# Substitutions in a minibinder against UreE

The target was the urease accessory protein UreE from Cyanobacteriota.

Target sequence: MALELTHRLPPNEQTIAHFSLSLTAEERTRSRHYFETAEGQGLYLRLPRGTMLRHGDLLRSSDEVTWVRILAKPEPVMTVMAHTPLDLLRGAYHLGNRHVPLEVKATYLRLSPDPVLRVMLDQLGLHVIETIAPFEPETGAYGHSPAHSHEPEHTRDRQHRP

Starting binder sequence: SLEFLQVAYKEFMNYLNTGGFEYAYYPVLAIVSVIEWFMKLPMPKEEIKSYIKLIKKVLKEVEKRDWPEENKERKELMKKALKELLKKLEERL

Computed backbone of the complex, before any changes:
């Protein structure tokens, strides 16, 4: 029988989760979706739209007795290195300019594999390593999915009426 | 850089400690790839020594674990890649 999960709470090491749910970064953007645990337990996520799940987050069932812990599932990623901090910043700028979900660290970046972006990063002189790893892209400035962050309304070209 | 290598080592250790052997070789391949990429440039001897220390540490962990049968080919591939890189680093020292 599937459980309905209606509440999200931040990580708490003292809470004993009944189940773990291992999800890719894209799957963690799905606040209203059906998933199954590795054990075959069905879960209906019924969270507010725009809820972003992070590694370690706790979900609680509607009847408040069952806890599920969210884990970042290892998945295909490109990890991006640079010889200089400036080159890495330029890489991050170009990727951000294309609205790519991006994990940003002091000395490397991570993103989902994309052959077009691979070519661009190579041409910028960056080193790209394709591997399997947890992927936790930056949340948008307002705490939503980078792919679904509050899209800026570009009103500069619209006609203004006094 | 040292930050990524430390992160990759932590990922590797987490997989080994939690039974995720099917994933453990990915951070090892990433470590090897990153170090080989940095070796395309001159590097200080202290940097070479730190990479040698890391590679020996990774190799020790690979060798001491009891790998599931389905992962033993990857174990040998990791050992080979790590030993070849170690030789290159030591020659450069």
């Amino acid at each position: 029988m599937a459980l309905e999960l209606t509440h999200r709470l931040p990580p708490n090491e003292q809470t004993i989760a009944h189940f773990s749910l291992s999800l890719t970064a894209e799957e963690r953007t799905r606040s209203r979706h059906y998933f199954e645990t590795a054990e075959g337990q069905g879960l209906y996520l019924r969270l507010p739209r725009g809820t972003m799940l992070r590694h370690g987050d706790l979900l609680r069932s509607s009847d408040e007795v069952t806890w599920v812990r969210i884990l970042a599932k290892p998945e295909p990623v490109m990890t991006v290195m640079a010889h200089t901090p400036l080159d890495l910043l330029r890489g991050a700028y170009h990727l951000g300019n294309r609205h790519v979900p991006l994990e940003v660290k002091a000395t490397y970046l991570r993103l989902s594999p994309d052959p077009v972006l691979r070519v661009m990063l190579d041409q910028l002189g960056l080193h790209v390593i394709e591997t399997i790893a947890p992927f936790e892209p930056e949340t948008g400035a307002y705490g939503h999915s980078p792919a679904h962050s509050h899209e800026p309304e570009h009103t500069r070209d619209r006609q203004h009426r006094p | 850089s040292l930050e990524f290598l430390q992160v990759a080592y932590k990922e590797f250790m987490n997989y080994l400690n939690t039974g995720g052997f099917e994933y453990a070789y990915y951070p090892v391949l990433a470590i090897v790839s990153v170090i080989e990429w940095f070796m395309k440039l001159p590097m200080p001897k202290e940097e070479i020594k730190s990479y040698i220390k890391l590679i020996k540490k990774v190799l020790k962990e690979v060798e001491k674990r009891d790998w599931p049968e389905e992962n033993k080919e990857r174990k040998e591939l990791m050992k080979k890649a790590l030993k070849e890189l170690l030789k290159k680093l030591e020659e450069r020292l």

All structures and binding changes described here were predicted by computer rather than measured at the bench.

## Design 1: p.Tyr15Leu + p.Tyr23Ile + p.Tyr26Met

Three binder tyrosines were replaced: Tyr15 had rested against target Pro74, Tyr26 against target Ile132, and Tyr23 against both. The design scored far below the starting binder, which remained the baseline. No reliable binding pose emerged. At least one ring probably mattered, but simultaneous substitutions could not reveal which.

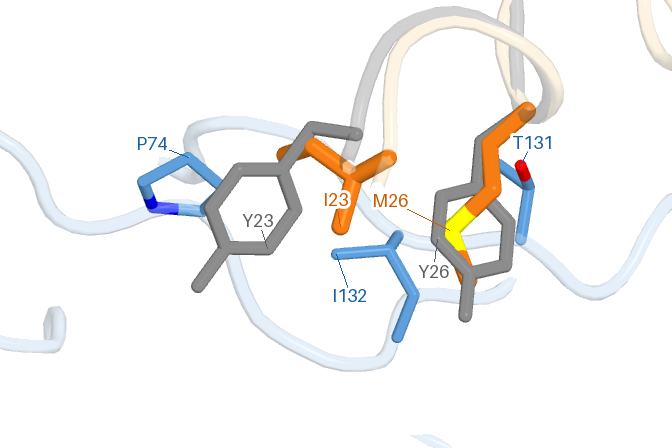
Substitutions p.Tyr23Ile + p.Tyr26Met overlaid on the baseline pose, with old side chains gray, new ones orange, and target Pro74, Thr131 and Ile132 blue. Throughout, dashed lines are the polar contacts of just the one model drawn; the discussion ignores those that don't recur across predictions.

## Design 2: p.Trp37Phe

Binder Trp37, in helix 2, lay across target Met81, Ala82, His83 and His127. Predicted affinity rose with phenylalanine, and this became the baseline. Phe37 touched the same residues, suggesting that a smaller aromatic ring fitted the patch more comfortably.

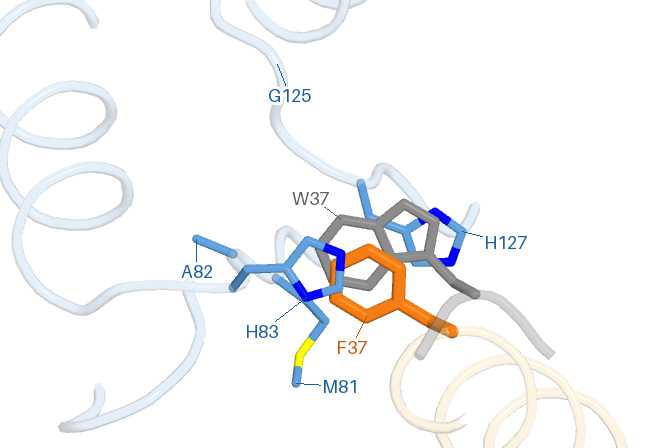
Substitution p.Trp37Phe beside target Met81, Ala82, His83 and His127.

## Design 3: p.Glu11Asn + p.Tyr26Val + p.Ser33Leu

Binder Glu11 formed a salt bridge with target Arg110 and touched Pro134. Binder Tyr26 met target Ile132, while binder Ser33 hydrogen-bonded to target His127 and contacted Ile129. Replacing all three sent predicted affinity sharply down, so the baseline stood. The binder could not be placed confidently; swapping a small hydrogen-bonding serine for leucine was one possible cause.

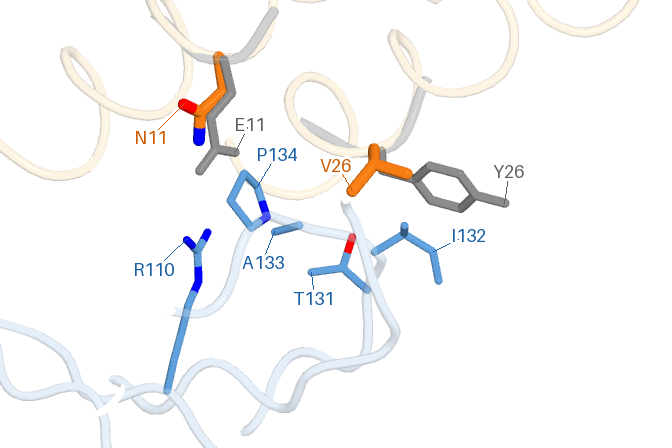
Substitutions p.Glu11Asn + p.Tyr26Val overlaid on the baseline pose near target Arg110, Ile132 and Pro134.

## Design 4: p.Glu3Gln + p.Tyr15Met + p.Leu41Ile

Binder Glu3 hydrogen-bonded to the target's Ala106–Thr107 loop and leaned on Tyr108. Binder Tyr15 and Leu41 touched target Pro74 and His83, respectively. This design underperformed greatly in silico and was dropped. Its pose was uncertain, perhaps because it had lost the Glu3 charge or the Tyr15 ring.

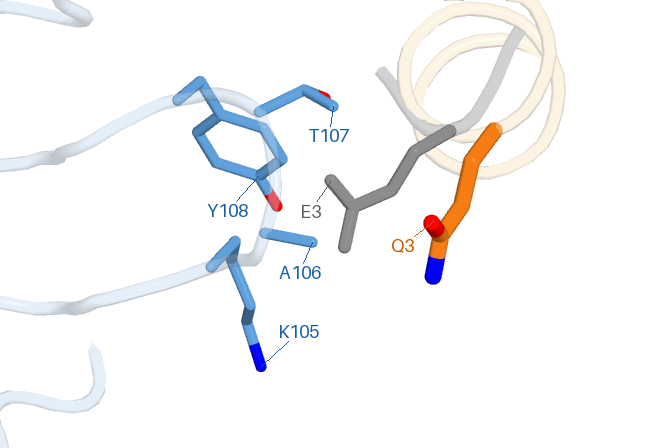
Substitution p.Glu3Gln overlaid on the baseline pose near target Ala106, Thr107 and Tyr108.

## Design 5: p.Val34Ala

Binder Val34, in helix 2, sat against Met81 on a target strand. The alanine design scored above the baseline and replaced it. Ala34 still reached Met81, so the contacts did not explain the gain. Alanine favors helices more than β-branched valine does, which may have helped.

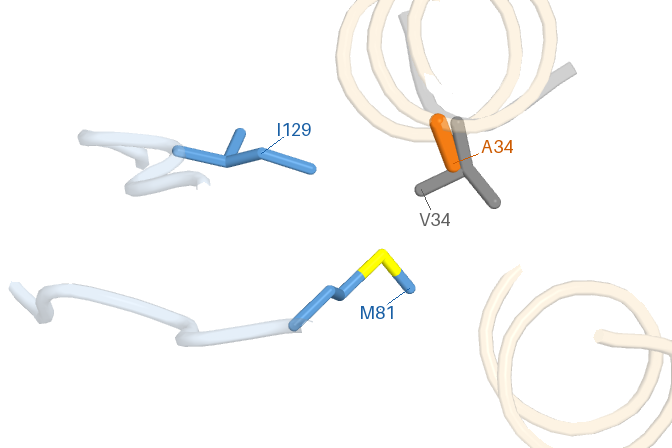
Substitution p.Val34Ala beside target Met81 and Ile129.

## Design 6: p.Lys40Gln

Binder Lys40, at the end of helix 2, only grazed target His83. Glutamine left predicted affinity essentially unchanged and was not kept. Gln40 gained a hydrogen bond to His83, but such a bond may merely repay the cost of displacing water.

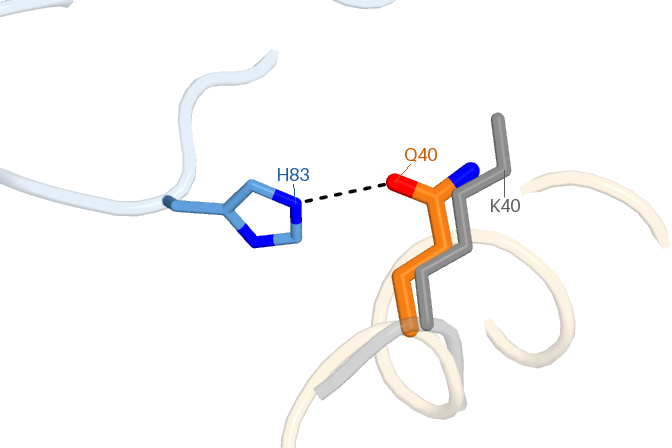
Substitution p.Lys40Gln beside target His83.

## Design 7: p.Tyr26Ser + p.Ser33Asp + p.Leu41Lys

Binder Tyr26 contacted target Ile132, binder Ser33 met target His127 and Ile129, and binder Leu41 touched target His83. Together the substitutions outperformed the baseline in silico, and all were carried forward.

Each new residue retained those partners, and binder Ser26 and Tyr15 both gained hydrogen bonds to the target's Ile132 backbone. The carboxylate of binder Asp33 may also have suited the histidine better than a hydroxyl did, although no single substitution could be credited.

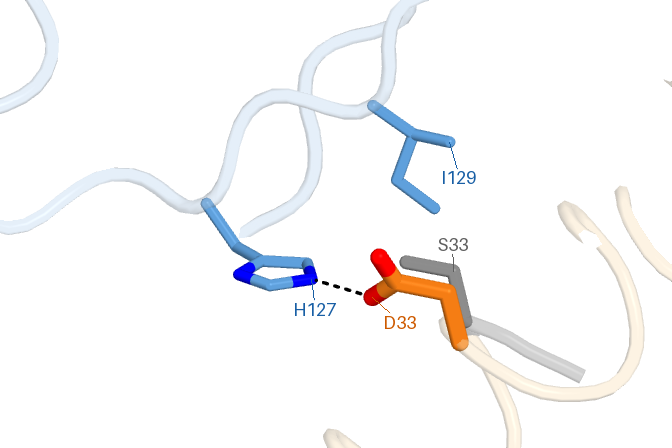
Substitution p.Ser33Asp beside target His127 and Ile129.

## Design 8: p.Lys72Leu

Binder Lys72, in helix 4, had no persistent contact with the target. The design scored level with the baseline and was set aside. Leucine found no partner either, as expected away from the interface.

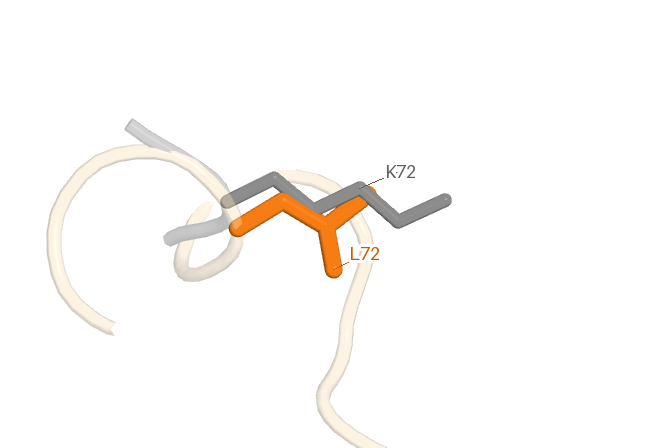
Substitution p.Lys72Leu, with no target residue near enough to draw.

## Design 9: p.Ser1Glu + p.Tyr15Glu + p.Asp33Glu

Binder Ser1, Tyr15 and Asp33 hydrogen-bonded to target Thr107, Ile132 and His127, respectively. With glutamate at all three positions, predicted affinity fell steeply, and the baseline stayed. No dependable pose was found. Placing a charge where tyrosine had covered the target's nonpolar Pro74 plausibly contributed.

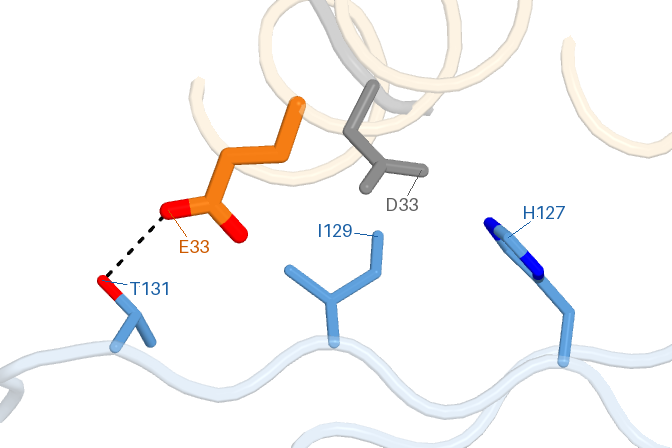
Substitution p.Asp33Glu near target His127, Ile129 and Thr131.

## Design 10: p.Ser26Lys + p.Pro27Gln

In binder helix 2, Ser26 hydrogen-bonded to the backbone of target Ile132, while neighboring Pro27 made no lasting contact. Predicted affinity rose, and both substitutions joined the baseline.

Binder Lys26 only brushed target Ile132, and binder Gln27 lightly touched target Thr131 and Ile132. These faint contacts did not account for the gain. Removing proline, which lacks a backbone amide hydrogen, may have steadied the helix, but that substitution was never tested alone.

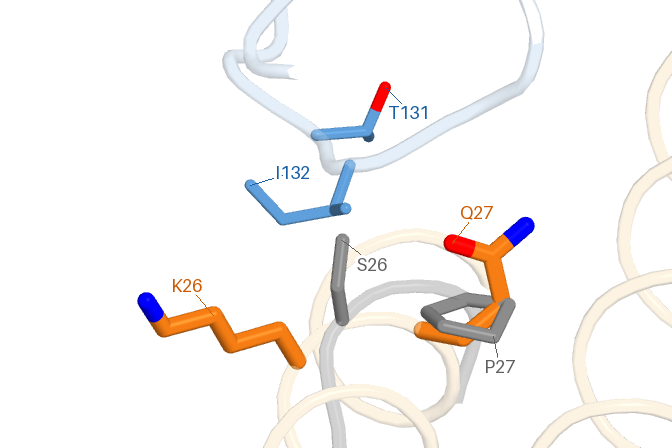
Substitutions p.Ser26Lys + p.Pro27Gln beside target Thr131 and Ile132.

## Design 11: p.Phe4Leu

Binder Phe4, in helix 1, nestled among target Thr79, Met81 and Tyr108. Leucine scored below the baseline and was discarded. It reached the same residues, but probably covered this strand surface less fully than the broad, flat ring had.

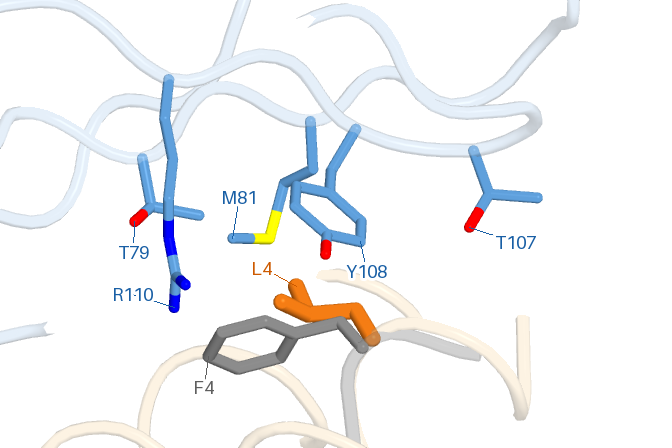
Substitution p.Phe4Leu among target Thr79, Met81 and Tyr108.

## Design 12: p.Tyr15Phe

Binder Tyr15 rested on target Pro74 and hydrogen-bonded to the target's Ile132 backbone. Removing its hydroxyl made little difference to predicted affinity, and tyrosine was retained. Phe15 lost the bond but lay against both residues, suggesting that the ring did most of the work.

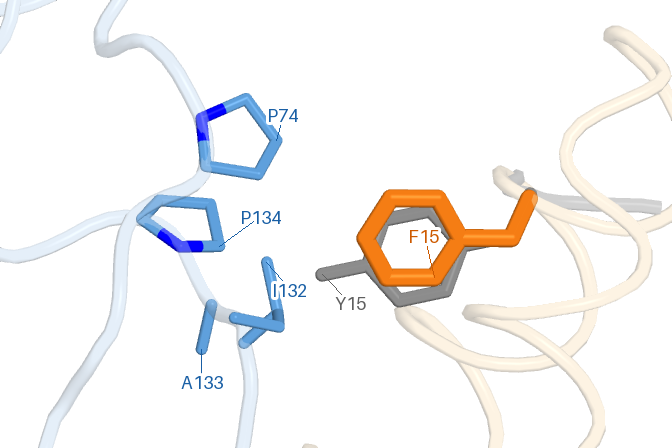
Substitution p.Tyr15Phe beside target Pro74 and Ile132.

## Design 13: p.Glu3Met + p.Ala30Ser

Binder Glu3 held the target's Ala106–Thr107 loop through hydrogen bonds, while binder Ala30 skimmed target Ile129 and Thr131. The pair of substitutions underperformed in silico and was not adopted.

Binder Met3 touched only target Lys105, whereas binder Ser30 and Gln27 gained hydrogen bonds to target Thr131. These apparently failed to offset the lost loop bonds, though serine could have carried its own cost.

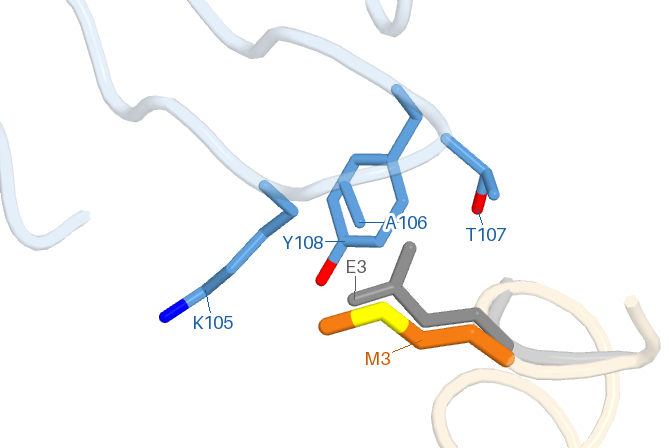
Substitution p.Glu3Met beside target Lys105, Ala106, Thr107 and Tyr108.

## Design 14: p.Asp33Ser + p.Lys41Pro + p.Leu85Ala

Binder Asp33 engaged target His127 and Ile129, binder Lys41 touched target His83, and Leu85 in binder helix 4 had no regular target partner. The design scored far below the baseline and was abandoned.

Ser33 and Pro41 preserved their positions' contacts, and binder Glu11 lost its contact with target Pro134, which hardly explained so large a drop. Proline may have strained the binder's loop, or alanine may have loosened its fold.

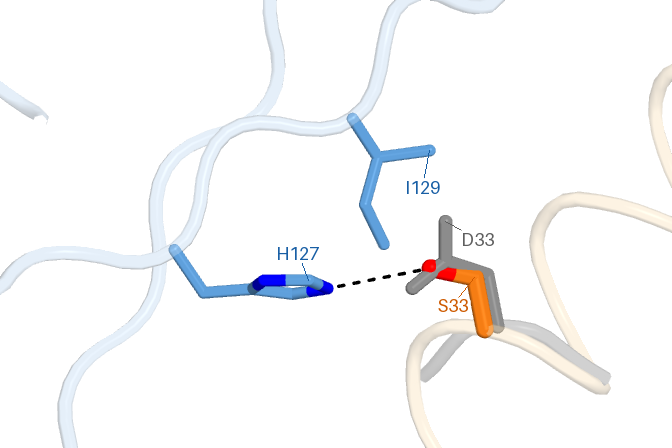
Substitution p.Asp33Ser beside target His127 and Ile129.

## Design 15: p.Glu3Gly + p.Glu11Phe + p.Lys26Val

Binder Glu3 bonded to target Ala106 and Thr107, binder Glu11 paired with target Arg110, and binder Lys26 grazed target Ile132. Predicted affinity fell by a wide margin, leaving the baseline in place.

In the binder, Gly3 lost the loop bonds, Phe11 lost the salt bridge, and Tyr15 lost its hydrogen bond. Those losses seemingly outweighed new packing by binder Val26 on target Thr131 and Ile132, and a bond from binder Gln27 to the latter's backbone.

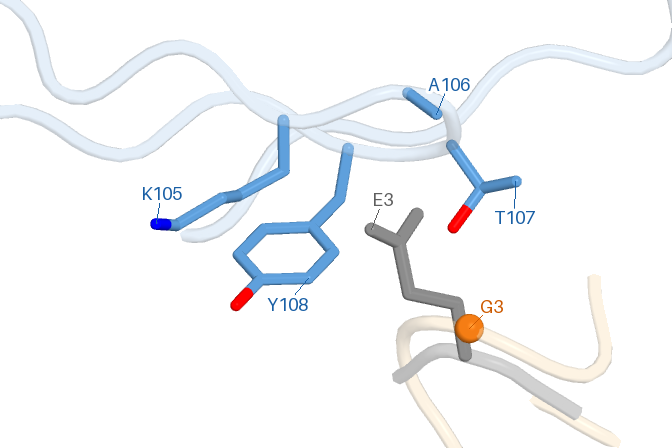
Substitution p.Glu3Gly beside target Ala106, Thr107 and Tyr108.

## Design 16: p.Glu11Asp

Binder Glu11, in helix 1, bridged to target Arg110 and lay against Pro134. Aspartate scored about the same as the baseline and was not carried forward. The shorter acid lost the salt bridge and only skimmed target Ala133 and Pro134, implying that the bridge contributed little.

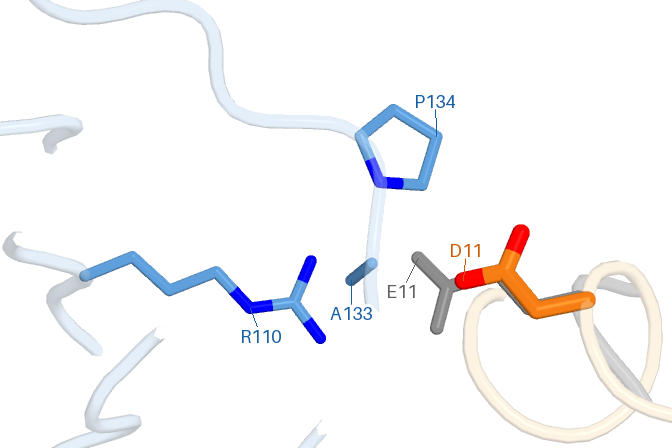
Substitution p.Glu11Asp near target Arg110, Ala133 and Pro134.

## The resulting binder

Design 10 was the best overall and scored far above the starting binder, with a confidently predicted interface. It carried p.Tyr26Lys + p.Pro27Gln + p.Ser33Asp + p.Val34Ala + p.Trp37Phe + p.Leu41Lys.

Final sequence: SLEFLQVAYKEFMNYLNTGGFEYAYKQVLAIVDAIEFFMKKPMPKEEIKSYIKLIKKVLKEVEKRDWPEENKERKELMKKALKELLKKLEERL

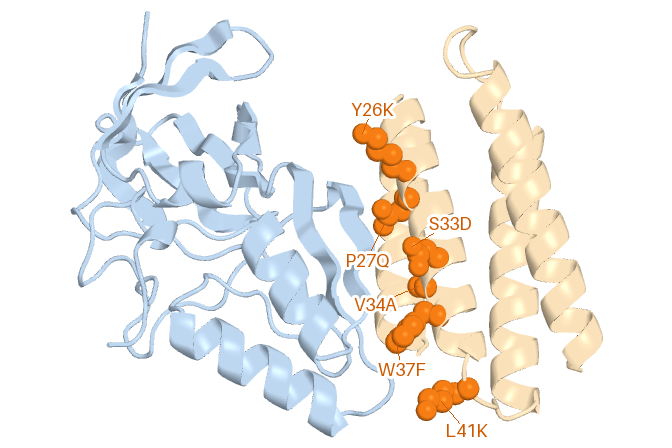
The final complex, with the target pale blue, the binder pale orange, and side chains differing from the start as orange spheres.

## What the predictions favored

Around target Met81, the predictions favored nonpolar binder side chains of particular sizes: phenylalanine over leucine at position 4, alanine over valine at 34, and phenylalanine over tryptophan at 37. Binder Phe38 shared this patch but was never varied. Near target Pro74 and Ile132, either tyrosine or phenylalanine served at binder position 15, alongside Tyr23.

The preferred polar contacts joined binder Ser1 and Glu3 to the target loop at Thr107, and binder Asp33 to target His127. Evidence for these, and for binder Lys26, Gln27 and Lys41, came only from combined substitutions.

The predictions argued against replacing binder Glu3 or removing the ring at position 15: every design that did either underperformed in silico, although each also carried other substitutions. They offered little reason to chase an extra hydrogen bond at target His83 or to prize the salt bridge to target Arg110.